# Substitutions in a minibinder against a DUF4279 protein

The starting design is a 91-residue minibinder that lies across a DUF4279 domain-containing protein from unclassified Acidobacteriota. Binding effects and structures here all come from computation, with no experimental measurements.

Target: MSCVLRAIGTSFDVDAFLKDSELKADPAFHRGEPKLPGRSEGPKRAASGFNVGVGEADSDDLAAQIRDATEFLNEHEDELRRLASFPGVEEVCLDFVIRRQDVAAQSDLFPADLLWRAGALDIDLVVTHVTIAEEVH

Starting binder: DDVRVRARRRRLPGEVVVEAVISFPFGGRRVVLTIEEPIEGDVITDDELRRLADYVREFIRLLSRRLSLGILITYLKDLVRDAVEQFEARH

The two are predicted to dock like this:
């Protein structure tokens, strides 16, 4: 899956939010946690938060990622409104991972319906371009 | 296991960034991701850039098989941001 909903905040009591949540989040992370287990002097989490995989679409299928994201926003509207107003939450976004195509210009359409629904929930859209090729065996 | 990371300072119009170019195998494919993190001034040292690259390689080797691509990329963005902010804070 390539689309992710992410919520973060430096004062976000993420465990309290997730306690009653229907979202199927990956394990929460907390401000101050080491990002690399066993490296106490390594980088630490600057904020608390969680991530949720949205749909099963691949980076090659932006249209499917968008359909899954739109369905996710509709299905969980009340939960996401609770998130948007939850104390300490600073940023909520949908991150779409898209394969960079080998073309002179690449145009990717984000439908107005998705833009409106995300905006109504105070959710930013992030586009992350990656280069992807098959591994040589 | 073939994880390659290059981190450098890069001057852009009106700003300086740390640029991390990250190449790694995932699900039978090779993924290349470029992350740019704005910095204030020129305080990030070459040693800190090498340490950043080491953190990223270690993270991918440790966790990539346990995460989806989207989650992994989100964690990588956070790792670069948090490490750069910590390096800046020490100066």
């Amino acid at each position: 899956m390539s689309c992710v909903l992410r919520a973060i905040g430096t004062s976000f009591d993420v465990d309290a939010f997730l306690k009653d949540s229907e979202l199927k989040a990956d394990p929460a992370f907390h401000r101050g946690e080491p990002k690399l287990p066993g490296r106490s002097e390594g980088p630490k989490r600057a904020a608390s938060g969680f991530n949720v995989g949205v749909g099963e679409a691949d980076s090659d299928d932006l249209a499917a990622q968008i359909r899954d994201a739109t369905e996710f926003l509709n299905e969980h509207e009340d939960e996401l409104r609770r998130l948007a107003s939850f104390p300490g939450v600073e940023e909520v976004c949908l991150d779409f991972v898209i394969r960079r195509q080998d073309v002179a210009a690449q145009s990717d359409l984000f439908p107005a319906d998705l833009l409106w629904r995300a905006g109504a929930l105070d959710i930013d859209l992030v586009v992350t371009h990656v280069t992807i090729a098959e591994e040589v065996h | 296991d073939d994880v390659r990371v290059r981190a450098r300072r890069r001057r852009l119009p009106g700003e300086v960034v740390v640029e991390a170019v990250i190449s790694f195998p995932f699900g039978g494919r090779r993924v290349v991701l470029t992350i740019e993190e704005p910095i204030e001034g020129d305080v990030i040292t070459d040693d800190e850039l090498r340490r950043l690259a080491d953190y990223v390689r270690e993270f991918i080797r440790l966790l990539s098989r346990r995460l989806s691509l989207g989650i992994l990329i989100t964690y990588l963005k956070d790792l670069v941001r948090d490490a750069v902010e910590q390096f800046e804070a020490r100066h």

The binder's strand 3 pairs with the target's backbone at Thr131 and Ala133. Helix 2 crosses the target's sheet near Val4, Arg6 and Val97, and both helices meet the target loop spanning Lys35 to Arg45. Each variant is made from, and compared with, the best design so far, called the reference.

## S68T

How does S68T affect binding to the target?

Prediction: Unfavourable; binding suffers. The binder's Ser68, in the loop before helix 2, rests against target Met1. Threonine loses that contact, perhaps because its extra bulk fits poorly here.

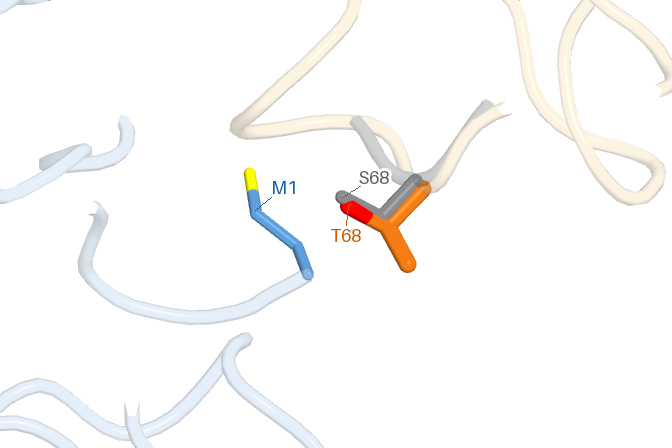
S68T beside target Met1, with the old side chain gray, the new one orange and target residues blue. Throughout, dashed lines are the polar contacts of just the one model drawn; the text goes by what most predictions agree on, which may be fewer bonds.

## V32L, L62I and L69K

What is the binding outcome of V32L, L62I and L69K?

Prediction: A large reduction. Binder position 69, at the start of helix 2, goes from grazing the target to bonding with its Asp58 and Ser59. Leu32 adds packing on target Thr131, and position 62 stays clear. These gains do not explain the loss.

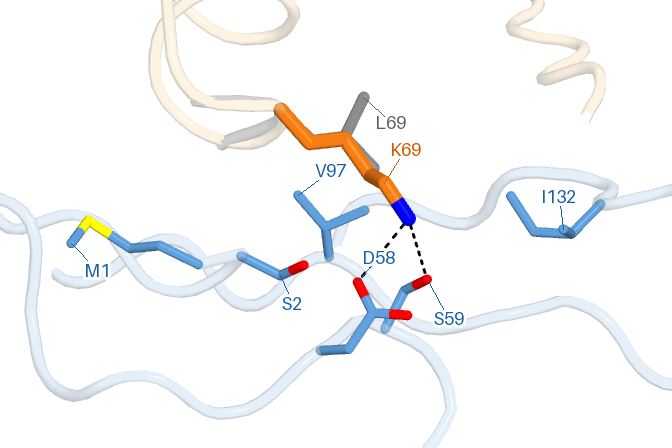
L69K with target Asp58, Ser59 and Ile132.

## Y75E

Does Y75E leave binding better or worse than the reference?

Prediction: Better. On helix 2, Tyr75 lies against target Phe29. Glutamate instead forms salt bridges with target Arg6, Lys35 and Arg45 and a hydrogen bond with Asn51. A negative charge appears to suit this basic cluster. This variant becomes the reference.

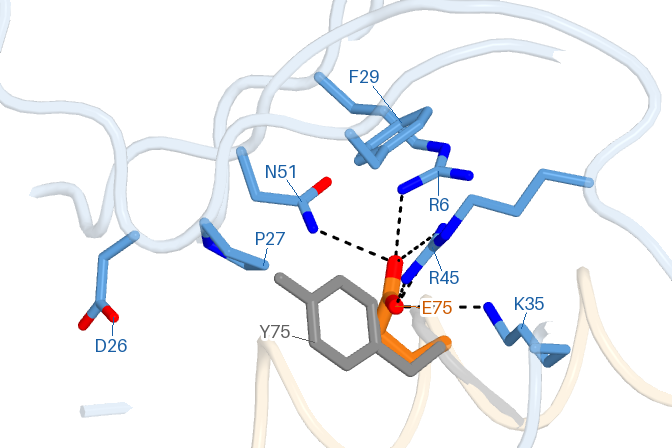
Y75E with target Arg6, Phe29, Lys35, Arg45 and Asn51.

## L79F

Does binding get worse or better with L79F?

Prediction: Much worse, most likely. The helix 2 ring keeps leucine's contacts with target Lys35 and Pro43 and adds Leu36. Binder Glu75 loses its backbone hydrogen bond to Lys35 and strand 3 loses some packing, so the ring may unsettle this particular interface.

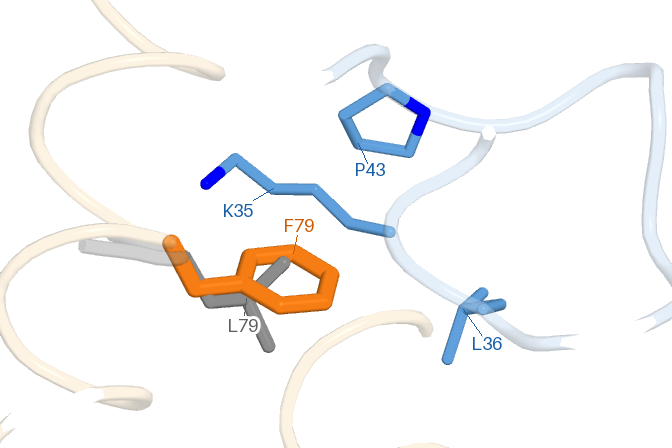
L79F with target Lys35, Leu36 and Pro43.

## V32R, E75Y and V80I

Do V32R, E75Y and V80I leave affinity intact?

Prediction: No, affinity drops sharply. Restoring binder Tyr75 removes the salt bridges to the basic cluster, the likeliest cause. Arg32 keeps the strand pairing, and binder position 80 makes no lasting contact either way.

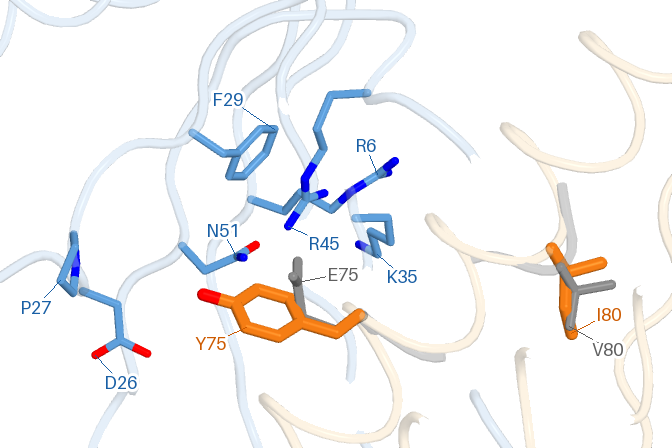
E75Y and V80I with target Arg6, Lys35 and Arg45.

## R29F, E58D and I73V

What effect do R29F, E58D and I73V have on binding?

Prediction: Strongly unfavourable. On strand 3, phenylalanine gives up Arg29's salt bridges to target Asp58, Asp60 and Glu134. Binder position 58 keeps its bridge to target Arg39 but loses packing, while Val73 shifts from target Val97 to Thr128. Any of these could contribute.

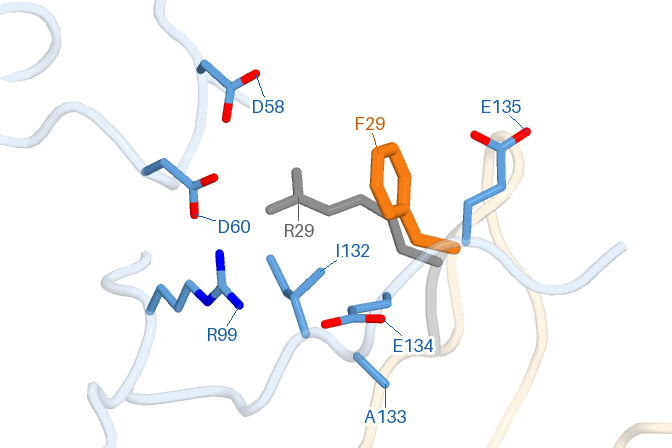
R29F with target Asp58, Asp60, Ile132 and Glu134.

## R30Y, F59Y and E75W

What outcome follows from R30Y, F59Y and E75W?

Prediction: A large reduction in binding. Trp75 leans on target Pro27 and abandons the basic cluster, while Tyr30 loses the salt bridge to target Glu135. Binder Tyr59 packs as phenylalanine does, so the lost charge pairs are the probable cause.

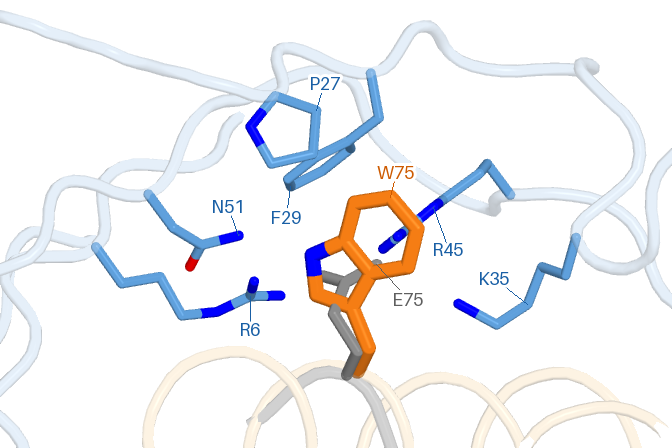
E75W with target Arg6, Pro27, Lys35 and Arg45.

## V32F, L62R and L79F

Is binding better or worse than the reference with V32F, L62R and L79F?

Prediction: Neither; it looks about equal. Phe32 adds packing on target Thr131, Arg62 reaches from helix 1 to target Pro37, and Phe79 again touches target Leu36. The companion substitutions seem to offset the cost of L79F alone.

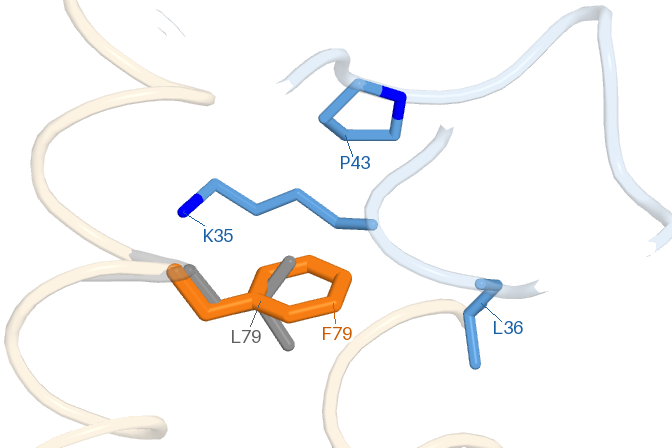
L79F with target Lys35, Leu36 and Pro43.

## P25N, F59W and L79S

Which way does binding move with P25N, F59W and L79S?

Prediction: It most likely gets worse. Ser79 trades packing on target Lys35 and Pro43 for a hydrogen bond to Lys35, which binder Trp59 also stops touching. Asn25 bonds to target Glu135, but binder Arg30 loses its salt bridge there. The new hydrogen bonds apparently fail to compensate.

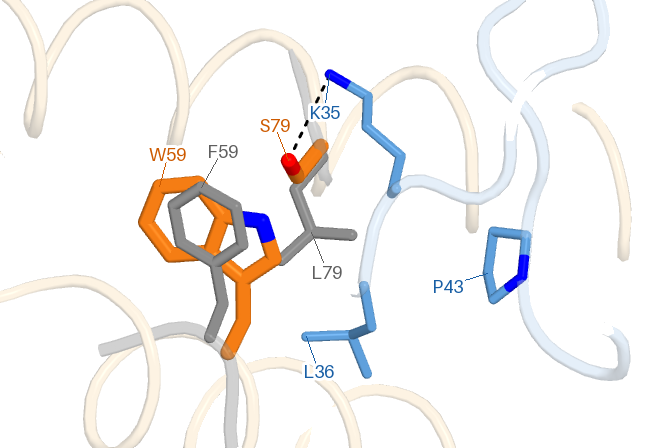
F59W and L79S with target Lys35, Leu36 and Pro43.

## A83L

Does A83L preserve the binder's affinity?

Prediction: Yes, affinity is intact. Alanine and leucine both touch target Pro43 from helix 2, suggesting room for bulk but little reward for it.

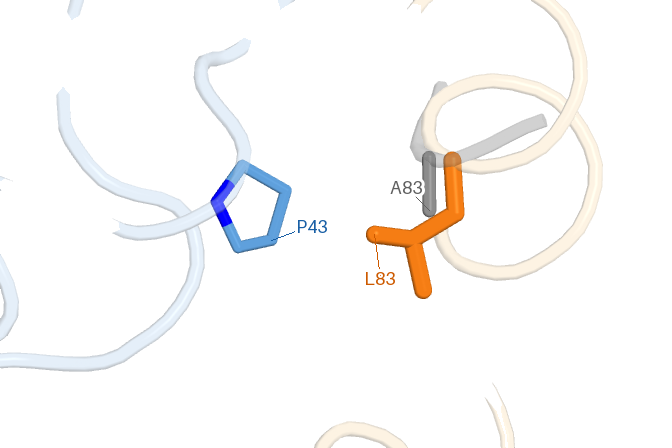
A83L beside target Pro43.

## F59L, K77R and D82N

How do F59L, K77R and D82N affect binding?

Prediction: Binding suffers greatly. Arg77 keeps lysine's hydrogen bond to target Thr128 but loses the salt bridge to Asp95, so equal charge need not mean equal fit. Binder Leu59 loses target Lys35, and position 82 remains marginal. The blame cannot be apportioned.

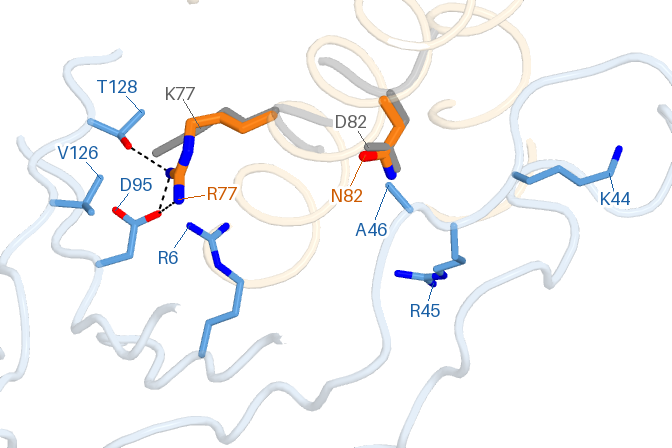
K77R and D82N with target Arg45, Asp95 and Thr128.

## I71V, D82N and A83K

What is the binding outcome of I71V, D82N and A83K?

Prediction: No meaningful shift. Along helix 2, Val71 keeps target Val4 and exchanges Asp26 for Asn51. Asn82 settles against target Ala46, and Lys83 still touches Pro43. Packing seems rearranged at little cost.

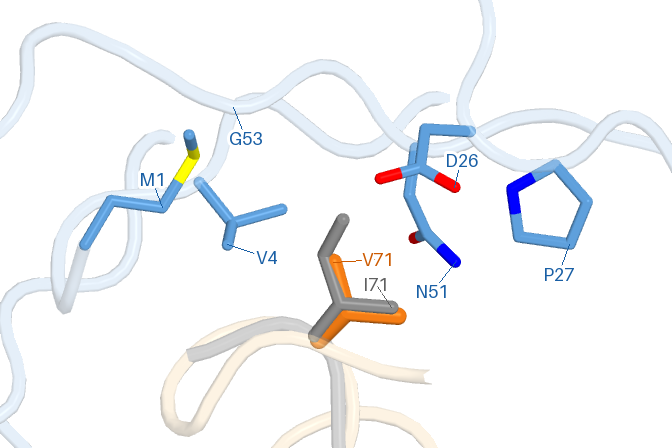
I71V with target Val4, Asp26 and Asn51.

## R29F, V32A and E75M

Do R29F, V32A and E75M bind the target better or worse than the reference?

Prediction: Far worse. Binder positions 29 and 75 both lose their salt bridges, while Ala32 preserves the backbone pairing. Hydrophobic side chains seem poor replacements beside these charged patches.

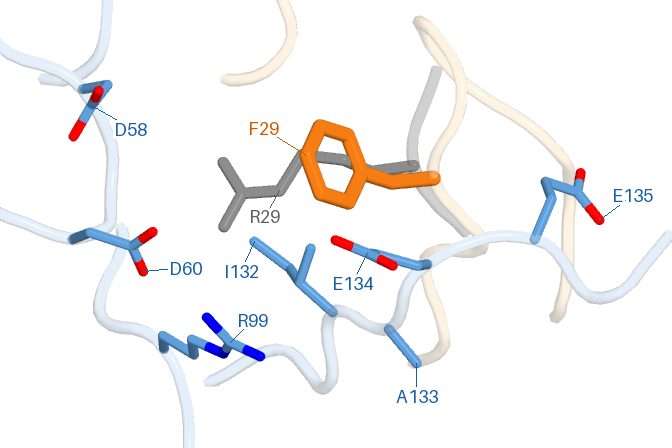
R29F with target Asp58, Asp60, Ile132 and Glu134.

## L62G, E75D and L79S

Does binding get worse or better with L62G, E75D and L79S?

Prediction: Much worse, most likely. The shorter Asp75 still pairs with target Arg6 and Arg45 but misses Lys35 and Asn51. Ser79 loses target Pro43. Gly62, like leucine, makes no steady contact, but may destabilise helix 1.

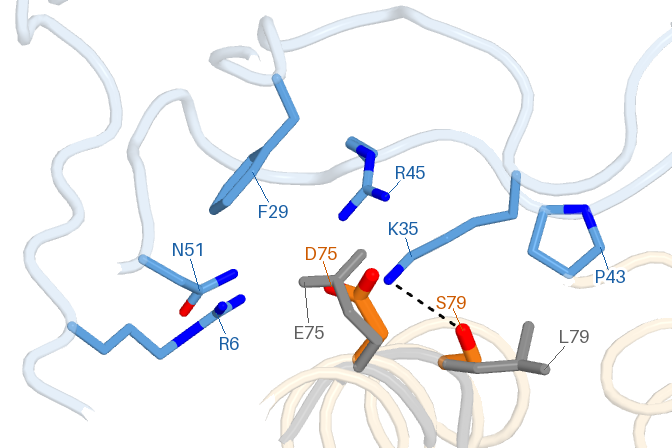
E75D and L79S with target Arg6, Lys35, Pro43, Arg45 and Asn51.

## R30K

Does R30K leave affinity intact?

Prediction: Yes, it holds. Lysine keeps the backbone bond to target Ala133 and touches Glu135 without arginine's salt bridge. That bridge therefore looks dispensable.

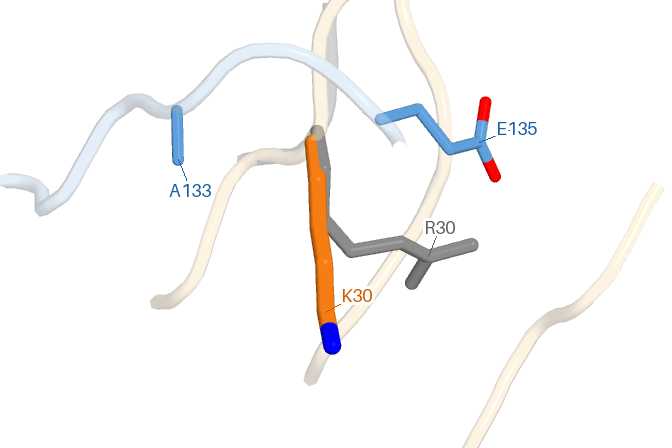
R30K with target Ala133 and Glu135.

## Q86M

What effect does Q86M have on binding?

Prediction: Neutral; binding is unaltered. Late in helix 2, methionine gives up a hydrogen bond to the backbone of target Lys44, keeps Pro43 and gains Gly42. The exchange appears even.

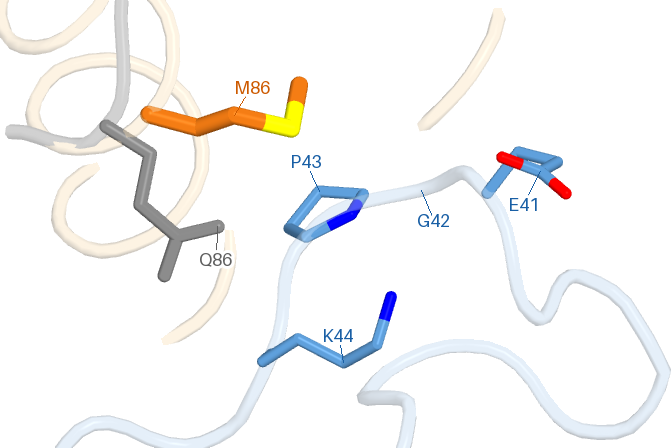
Q86M with target Gly42, Pro43 and Lys44.

## R30L, E58L and I73A

What outcome follows from R30L, E58L and I73A?

Prediction: A reduction in binding. Leu30 and Leu58 lose salt bridges to target Glu135 and Arg39, respectively, and Ala73 scarcely reaches target Val97. Given the R30K result, the changes at 58 and 73 are the stronger suspects.

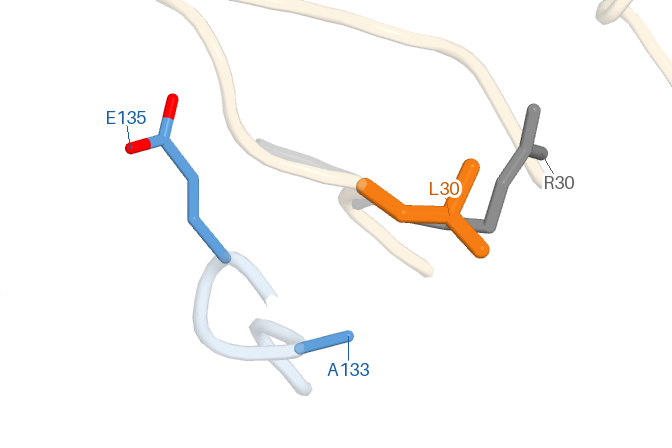
R30L with target Ala133 and Glu135.

## L69F, T74V and L79F

Is binding better or worse than the reference with L69F, T74V and L79F?

Prediction: Better. Binder positions 69 and 74 go from glancing contact to close packing: Phe69 against target Ser59, Val97, Val130 and Ile132, and Val74 against Val4, Arg6 and Asp95. Phe79 adds target Leu36. Fuller coverage of the sheet's hydrophobic surface plausibly explains the gain, though no substitution can take sole credit. All are carried into the new reference.

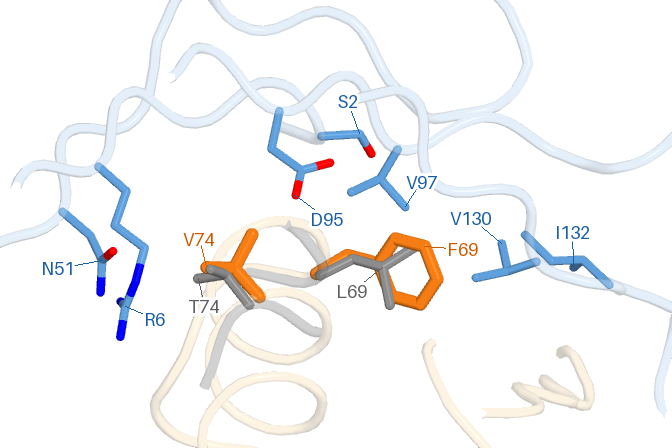
L69F and T74V with target Arg6, Asp95, Val97, Val130 and Ile132.

## S68L

Which way does binding move with S68L?

Prediction: Most likely far worse. Leucine keeps serine's contact with target Met1, but neighbouring binder Phe69 loses target Val97. As with threonine, extra bulk may disturb the entry into helix 2.

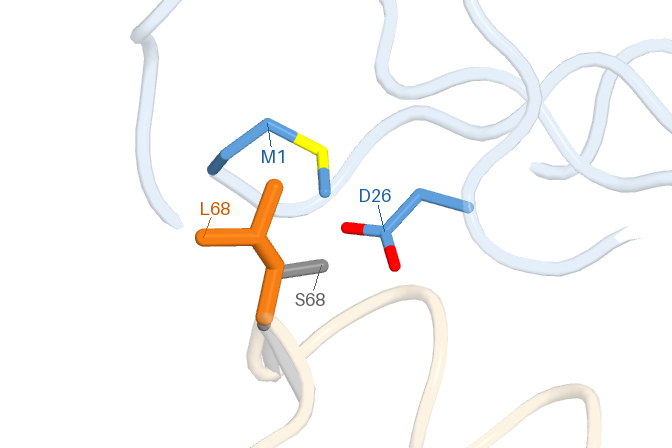
S68L with target Met1 and Asp26.

## What the target wants from a binder

The best design carries L69F, T74V, Y75E and L79F, and is predicted to bind far better than the starting design.

Final binder: DDVRVRARRRRLPGEVVVEAVISFPFGGRRVVLTIEEPIEGDVITDDELRRLADYVREFIRLLSRRLSFGILIVELKDFVRDAVEQFEARH

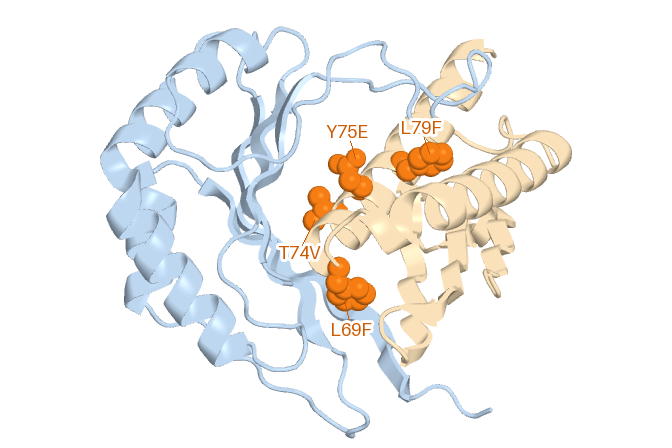
The final complex, with the target pale blue, the binder pale orange and side chains that differ from the start as orange spheres.

The predictions favour a binder that pairs strand 3 with the target's backbone and lays hydrophobic Phe69, Ile71, Ile73 and Val74 across its sheet. Glutamate at binder position 75, facing the basic cluster around target Arg6 and Arg45, is the best-supported single choice. Phe79 suits the target loop only in some combinations.

With less certainty, they favour keeping binder Arg29, Glu58 and Lys77 opposite target Asp60, Arg39 and Asp95, respectively. Binder positions 30, 83 and 86 tolerate some change. The predictions argue against enlarging Ser68 or replacing Glu75, even with aspartate, and, more tentatively, against shrinking Ile73 or placing serine at 79.